The target is a bacterial lipoyl-binding domain-containing protein.

Target sequence: MTVEEIHYKRSRFSTRLLENRLYTAGHSWLEHEEDDLWRIGFTKFAVRMLGEIVELGYETSTGAKVETGQVIGWTEGFKAVTDIFSPLTGRFEGFNPAVEGQVTLLTSDPYGKGWLFKIRGRPGEDCLDVQGYVTLLDTTIDKMLGQRHE

Starting minibinder sequence: SLTLRFLGDELEREEKDGKPYLRASNEKKGQAYLIDLEVNPPTAVFAERDENGDYKPVDEFKQKVTSVEVDKNGKVTVHLEI

Structure prediction before any mutation:
């Protein structure tokens, strides 16, 4: 089956999004591989807001149990650090070895070669389909553009 | 949500029109966060460097500052939620 893309644009932000993936409010995507195996990465929106990512740190290892919302690593960008959270409960299956050798893949190909990690488990109830993520992006960007007191 | 933690050593203290603010910039990409601690609640805005080298807010992109920590040496750590 061919993976369908949609193109999203709001204000000065544009991205492709993949219809067959799940998304989170933390701006990650989940792609089903086989059985209960899920591949996870950052969306382009997350990458834009993080800026240049120069380093990753690991807080867990292959085979460890992880829970939704558990910190499993961190990224260091220029001037800022952010945590990487697990989007599901299950068993950690490793970080992307290609990114370990070339962190810039996270920003140059976030939906492809720049995936972050895999987890064997089931996505949480709070995961969004592509249209739910579009709605989240609309709300988020609108708040950023014109946050006003009522 | 996505949480960013800006460490105090990484923040530059600036002043514009007599008002202090903090700037966390990536000069290579011409991007920054401009943080206003003078308002309550504090705010941050995403900014890009223009052709004159000045950082200008991108469409007034304002984010919530969730906490500000000051250590005993006066160093400030700022947390943003996006």
């Amino acid at each position: 089956m061919t993976v369908e893309e949609i193109h999203y644009k709001r204000s000065r932000f544009s991205t492709r999004l993949l219809e067959n993936r799940l998304y989170t409010a933390g701006h990650s995507w989940l792609e089903h591989e086989e059985d209960d195996l899920w591949r996870i990465g950052f969306t382009k929106f997350a990458v834009r807001m993080l800026g240049e990512i120069v380093e990753l740190g690991y807080e867990t290892s292959t085979g460890a149990k992880v829970e939704t919302g558990q910190v499993i690593g961190w990224t260091e960008g220029f001037k800022a650090v952010t945590d990487i959270f697990s989007p599901l409960t299950g068993r950690f299956e490793g970080f992307n070895p290609a990114v370990e050798g070339q962190v810039t893949l996270l920003t140059s190909d976030p939906y492809g070669k720049g995936w972050l990690f895999k987890i064997r488990g089931r996505p949480g109830e709070d995961c969004l389909d592509v249209q739910g993520y579009v709605t989240l992006l609309d709300t988020t960007i609108d708040k950023m553009l014109g946050q006003r007191h009522e | 949500s996505l949480t960013l933690r800006f460490l105090g050593d990484e923040l530059e203290r600036e002043e514009k029109d007599g008002k202090p603010y903090l700037r966390a910039s990536n000069e290579k990409k011409g991007q920054a966060y401009l943080i206003d601690l003078e308002v309550n609640p504090p705010t941050a805005v995403f900014a890009e460097r223009d052709e004159n080298g000045d950082y200008k807010p991108v469409d007034e992109f304002k984010q919530k500052v969730t906490s500000v920590e000051v250590d005993k040496n006066g160093k400030v750590t700022v947390h943003l939620e996006i």

All structures and effects on binding described here are computed by a model, and none has been measured in a laboratory.

## E27G

Binder Glu27 sits in a loop and makes no steady contact with the target. Can swapping it for glycine matter?

Predicted affinity increases greatly. Gly27 has no steady contact either, but binder Gln31 gains a hydrogen bond to the backbone of target Glu52, and binder Phe46 settles against target Gly51. Glycine's flexibility may let the loop position nearby strands better. This variant becomes the parent, the best design so far and the base for further swaps.

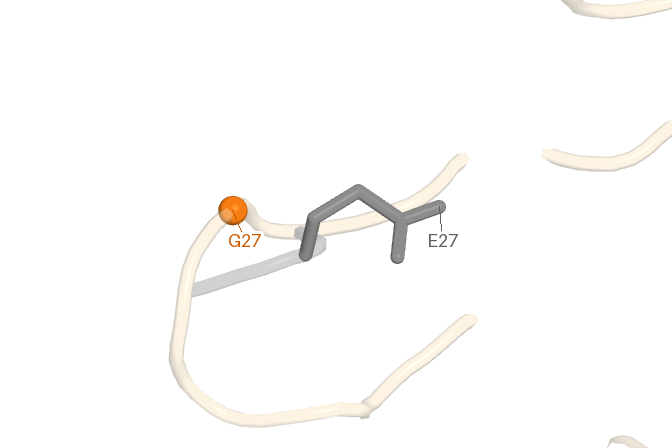
E27G, with the old binder laid onto the new pose, the old side chain gray and the new residue orange; target residues, blue in close-ups, are too distant to be drawn here. In every panel, a dashed line is a polar contact in that particular model; the text counts only contacts that most of the models share.

## N26D

Next door, on strand 2, binder Asn26 rests against target Phe78. What happens when N26D keeps its shape but adds a negative charge?

The swap is expected to reduce affinity. Asp26 leaves Phe78 and only grazes target Lys79, while binder Asp59 stops packing against target Arg12. A neutral amide probably suits the aromatic ring better than a carboxylate, which is costly to strip of water. Asn26 stays.

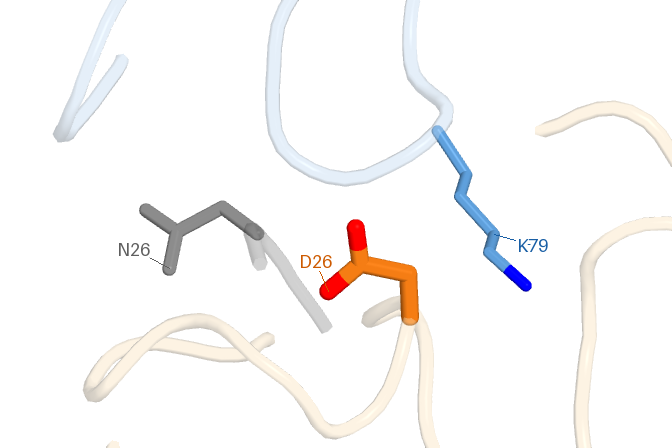
N26D beside target Lys79, with the old binder laid onto the new pose.

## Q63A

On strand 6, binder Gln63 only brushes target Met144 and Gln147. Would alanine serve as well?

Predicted affinity decreases sharply, and the model can no longer place the binder with confidence. Such light contacts do not explain so large a loss. The parent keeps Gln63.

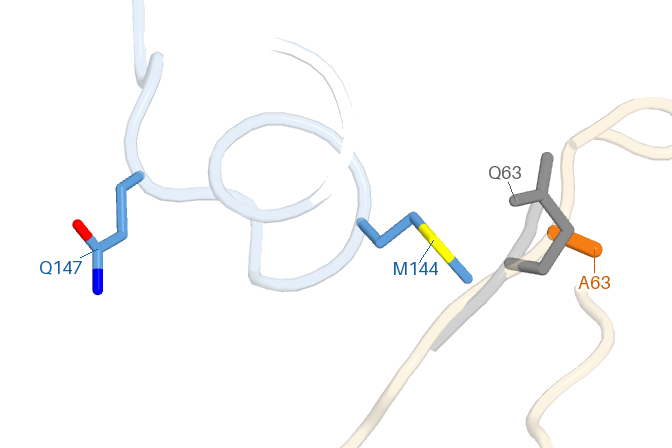
Q63A with target Met144 and Gln147.

## A32Y

Binder Ala32, on strand 3, just reaches target Phe78. What comes of A32Y, which offers that ring an aromatic partner?

A large decrease in predicted affinity follows, with no reliable bound arrangement. Aromatic rings can pack well together, but there may be too little room here for tyrosine. Ala32 is retained.

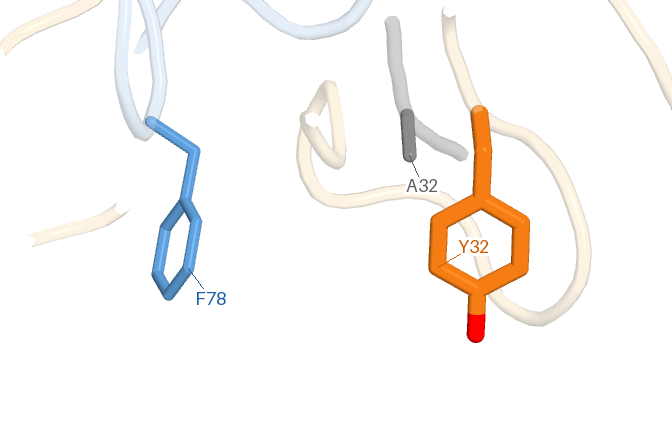
A32Y with target Phe78.

## E10M

Binder Glu10, on strand 1, lies against target Lys79. How does methionine, also long but uncharged, compare?

E10M is expected to reduce affinity substantially. Met10 still packs against Lys79, and binder Gln63 even gains contact with target Met49. The likely cost is the loss of a negative charge near the lysine, which can help without forming a salt bridge. Glu10 remains.

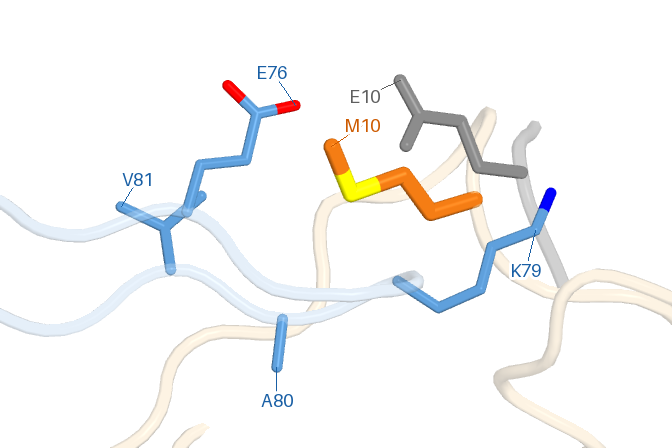
E10M among target Glu76, Lys79, Ala80 and Val81.

## A24Q+S25P

On binder strand 2, Ala24 lightly touches target Phe78, and Ser25 skims target Phe78 and Lys79. How does the design respond to A24Q+S25P?

Its predicted affinity decreases steeply, and no dependable pose emerges. Proline lacks the backbone amide hydrogen used in strand pairing, and glutamine needs more space than alanine. Either could be responsible, and neither is carried forward.

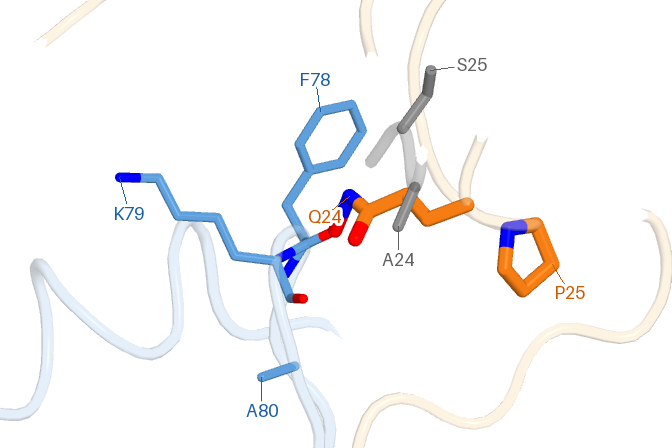
A24Q+S25P with target Phe78, Lys79 and Ala80.

## F61Q

From a binder loop, Phe61 nestles among target Ser11, Phe13, Ile141, Met144 and Leu145. Can glutamine take its place?

F61Q is expected to reduce affinity severely, leaving the binder's placement uncertain. This patch is mostly hydrophobic, and a flexible polar side chain is probably a poor substitute for a broad nonpolar ring. The parent is unchanged.

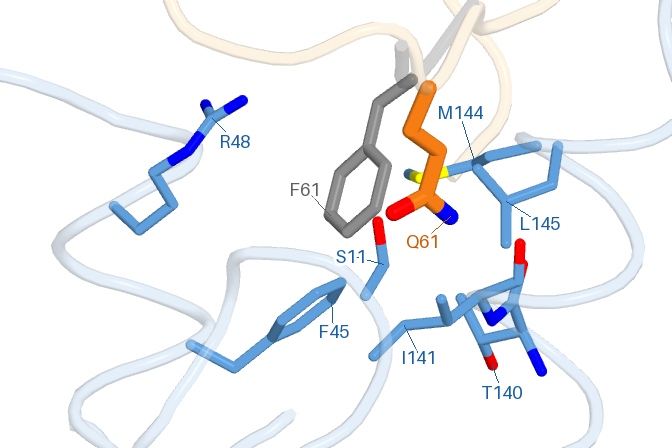
F61Q laid onto the parent's pose, with target Ser11, Phe45, Arg48, Thr140, Ile141, Met144 and Leu145.

## K62T

Binder Lys62, in the same loop, forms a backbone-to-backbone hydrogen bond with target Met144. Does changing its side chain to threonine make a difference?

Predicted affinity decreases. Thr62 packs against target Arg148 and binder Lys64 gains a salt bridge to target Glu150, but the backbone bond disappears, as does the contact of binder Phe46 with target Gly51. Threonine branches close to the backbone and may reshape the loop. Lys62 is kept.

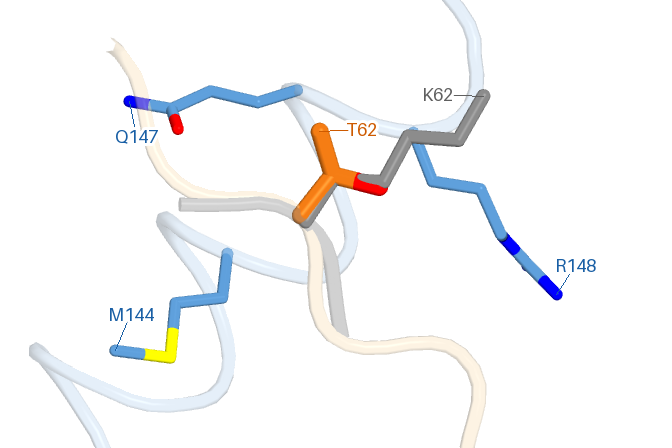
K62T with target Met144, Gln147 and Arg148.

## L2I

Binder Leu2, on strand 1, packs against target Ala46, Leu50 and Thr82. What follows from L2I, which merely moves a branch in the side chain?

The variant is expected to reduce affinity greatly. Ile2 keeps Ala46 and reaches target His27, but gives up Leu50 and Thr82. Shape appears to count here as well as hydrophobicity, and Leu2 stays.

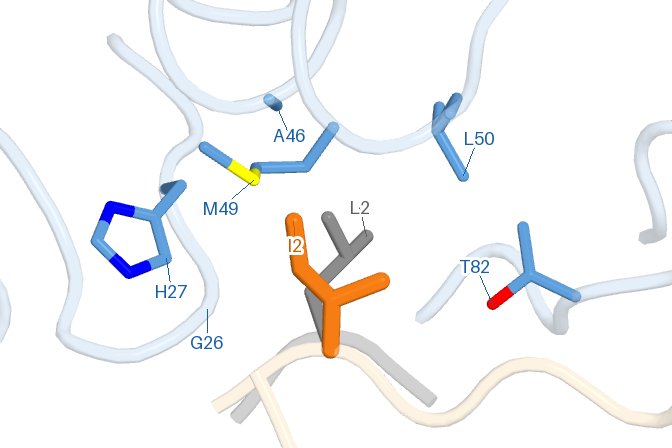
L2I among target Gly26, His27, Ala46, Met49, Leu50 and Thr82.

## F46Y+D59W

Binder Phe46, on strand 4, touches target Arg48, Gly51 and Phe78. Binder Asp59, in a loop, lies against target Arg12 and forms a salt bridge with Arg48. What do the larger side chains of F46Y+D59W bring?

Predicted affinity decreases heavily, and the model finds no convincing complex. Tryptophan cannot keep the salt bridge, and tyrosine's hydroxyl may fit poorly, but their effects cannot be separated. Both swaps are dropped.

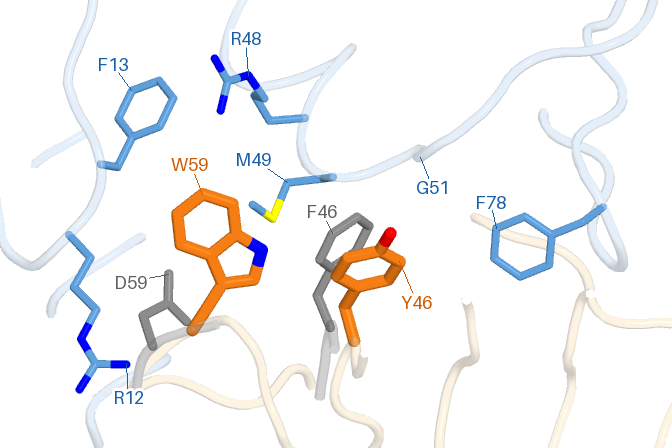
F46Y+D59W with target Arg12, Phe13, Arg48, Met49, Gly51 and Phe78.

## F61A

Consider again binder Phe61, surrounded by target Ser11, Phe13, Ile141, Met144 and Leu145. Is alanine, small but nonpolar, enough?

With F61A, predicted affinity decreases sharply and the pose becomes unreliable. Read alongside F61Q, this suggests that the patch needs hydrophobic bulk to fill it. Phe61 remains.

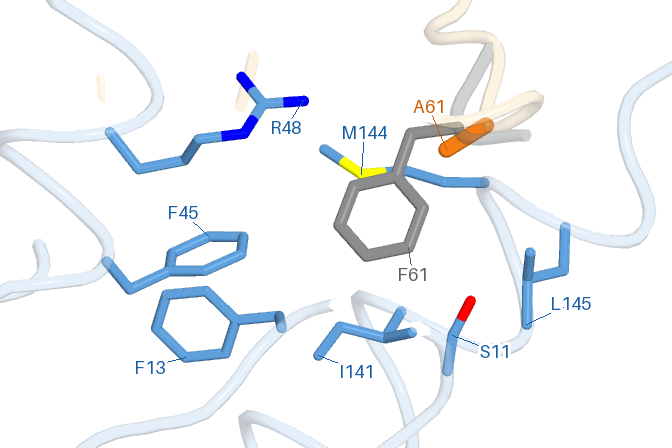
F61A laid onto the parent's pose, with target Ser11, Phe13, Phe45, Arg48, Ile141, Met144 and Leu145.

## F46E+I82Y

Binder Phe46 meets target Arg48, Gly51 and Phe78, while binder Ile82, on strand 7, meets target Phe45, Met49 and Met144. How does F46E+I82Y fare, putting a charge at one site and a ring at the other?

Together the swaps are expected to reduce affinity greatly. Glu46 forms a salt bridge with Arg48 in place of the ring's packing, and Tyr82 keeps isoleucine's partners. Despite some gains elsewhere, binder Leu2 loses target Leu50, and binder Lys29 and Gln31 lose target Glu52. The lost contacts may outweigh the new ones, though neither swap can be blamed alone. The parent stands.

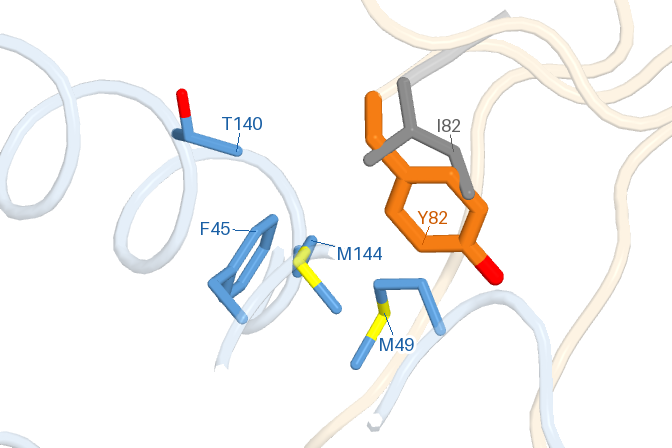
I82Y with target Phe45, Met49, Thr140 and Met144.

## V39L

Binder Val39 occupies a loop with no lasting target contact. Does the extra carbon of leucine register?

V39L is expected to reduce affinity. Leu39 has no steady partner either, so the contacts leave this result unexplained. Val39 is retained.

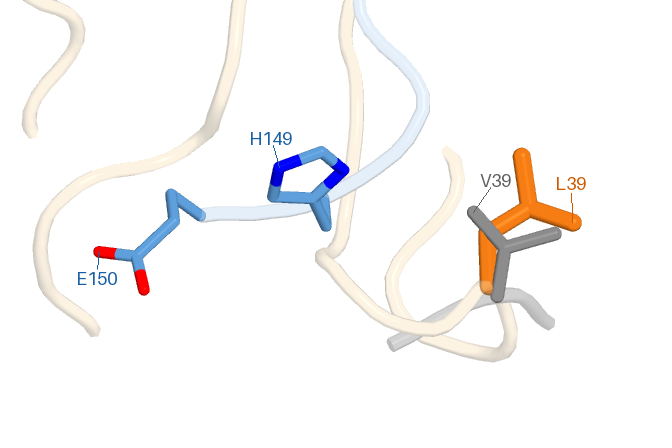
V39L with target His149 and Glu150.

## F6Y

Binder Phe6, on strand 1, rests on target Ala80. What does adding a hydroxyl through F6Y do?

Predicted affinity increases greatly, and the binder shifts on the target. Tyr6 itself only grazes target Lys79, but binder Leu4 gains packing with target Met49 and Ala80, and binder Tyr33 hydrogen-bonds to the Lys79 backbone. Binder Leu2, Arg5 and Glu10 lose their packing with target Leu50, Val81 and Lys79, respectively. The benefit probably comes from the new pose as a whole. The parent is now E27G+F6Y.

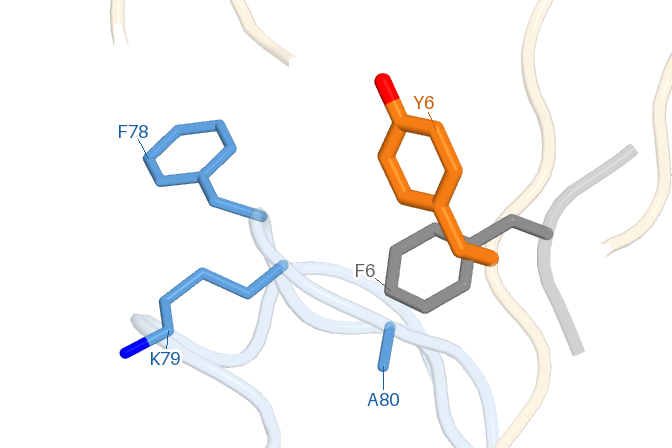
F6Y with target Phe78, Lys79 and Ala80.

## L4Q+F61W

In this parent, binder Leu4 on strand 1 contacts target Met49, Leu50 and Ala80, and binder Phe61 contacts target Arg48, Met49, Ile141, Met144 and Leu145. Where does the balance fall with L4Q+F61W?

There is a large decrease in predicted affinity. Trp61 adds target Phe13 and Phe45, but Gln4 loses Leu50, binder Asp59 loses its salt bridge to target Lys79, and binder Glu60 parts from target Ser11 and Arg12. Glutamine may be too polar for its site, or tryptophan may displace its loop. Neither is kept.

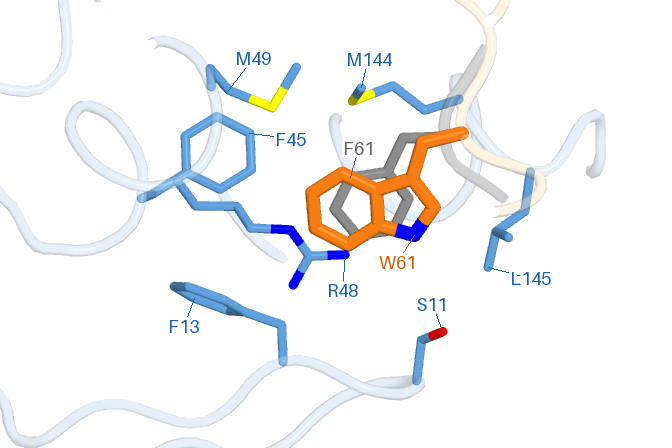
F61W among target Ser11, Phe13, Phe45, Arg48, Met49, Met144 and Leu145.

## F46R

Binder Phe46 now lies against target Lys79. Can arginine, with its long chain and flat tip, fill that role?

F46R is expected to reduce affinity considerably. Arg46 still packs against Lys79, but brings positive charges together, and repulsion is the likely problem. Binder Tyr33 and Asp59 also lose their bonds to that lysine, and binder Gln63 loses target Met49. Phe46 stays.

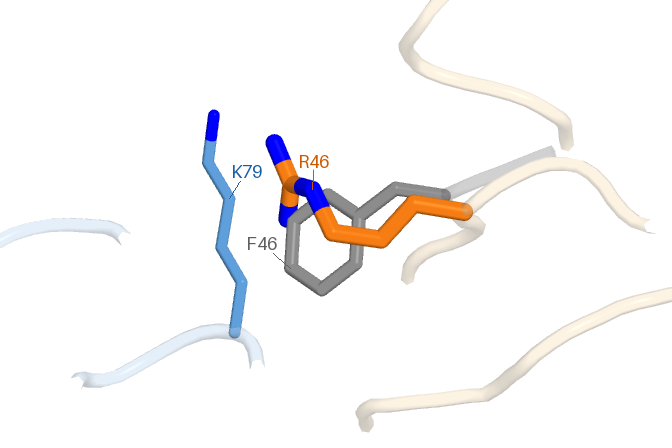
F46R beside target Lys79.

## I82V

Binder Ile82 still touches target Phe45, Met49 and Met144. What if I82V trims it by one carbon?

Predicted affinity is essentially unchanged. Val82 holds Phe45 and Met144 but loses Met49. Binder Leu4 and Leu7 also shed some packing, while binder Lys29 gains a salt bridge to target Glu76. The changes may offset each other, and the parent keeps Ile82.

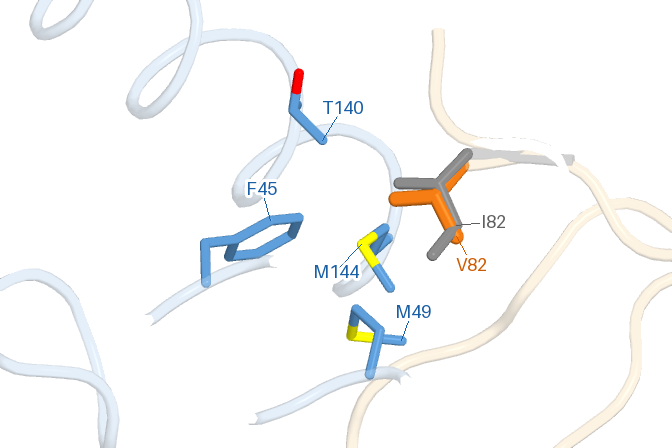
I82V with target Phe45, Met49, Thr140 and Met144.

## T3F+Q31T

Binder Thr3, on strand 1, hydrogen-bonds through its backbone to target Thr82, and binder Gln31, on strand 3, bonds to the backbone of target Phe78. What is the effect of T3F+Q31T?

The pair is expected to enhance affinity. Phe3 preserves the backbone bond, and Thr31 packs against Phe78. Binder Lys29 now also packs against Phe78 and bonds to its backbone, and binder Arg5 regains packing with target Val81, although binder Leu7, Asp59 and Glu60 lose contacts. A closer fit around Phe78 may explain the gain, but neither swap is tested alone. Both are carried forward.

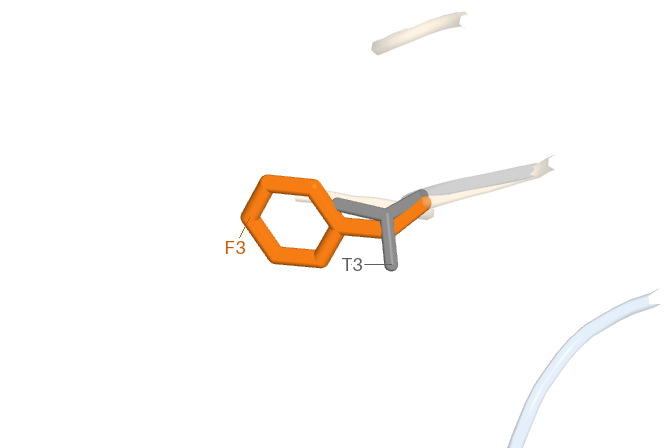
T3F, with no target residue near enough to be drawn.

## What does this target want?

The best design overall is T3F+F6Y+E27G+Q31T, with a confidently modelled interface and far higher predicted affinity than the start.

Its sequence: SLFLRYLGDELEREEKDGKPYLRASNGKKGTAYLIDLEVNPPTAVFAERDENGDYKPVDEFKQKVTSVEVDKNGKVTVHLEI

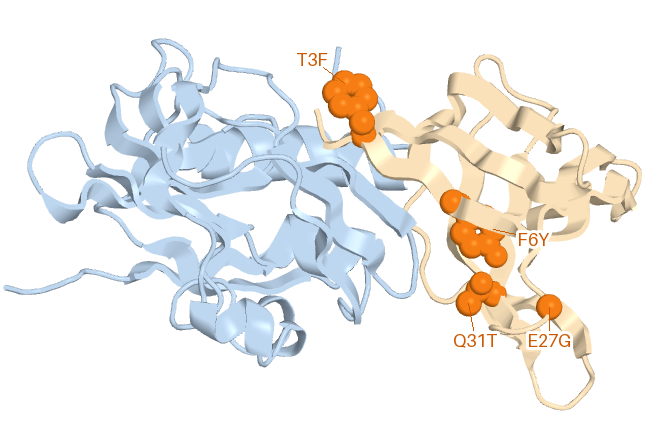
The whole final complex, with the target pale blue, the binder pale orange and side chains that differ from the start as orange spheres.

The predictions favor a binder whose opening residues hydrogen-bond through their backbone to target Ala25, Val81 and Thr82, while binder Leu2 and Leu4 cover target Ala46, Met49, Leu50 and Ala80. They also favor phenylalanine at binder position 61, against target Phe13, Arg48, Met144 and Leu145. Nearby, binder Asp59 pairs with Arg48, binder Lys62 bonds to the Met144 backbone, and binder Gln63 rests on Met49. At binder position 82, either isoleucine or valine suits target Phe45 and Met144.

Around target Phe78 and Lys79, the favored design packs binder Lys29, Thr31, Phe46 and Glu48 and adds a hydrogen bond from binder Tyr33. Binder Gly27 and Tyr6 seem to help indirectly, by changing how other residues meet the target.

The predictions disfavor shrinking binder Phe61 or making it polar, moving the branch of binder Leu2, and placing positive charge beside target Lys79. In the earlier pose they also count against E10M, N26D, A32Y, V39L, K62T and Q63A, so even a position with little target contact may be sensitive to change.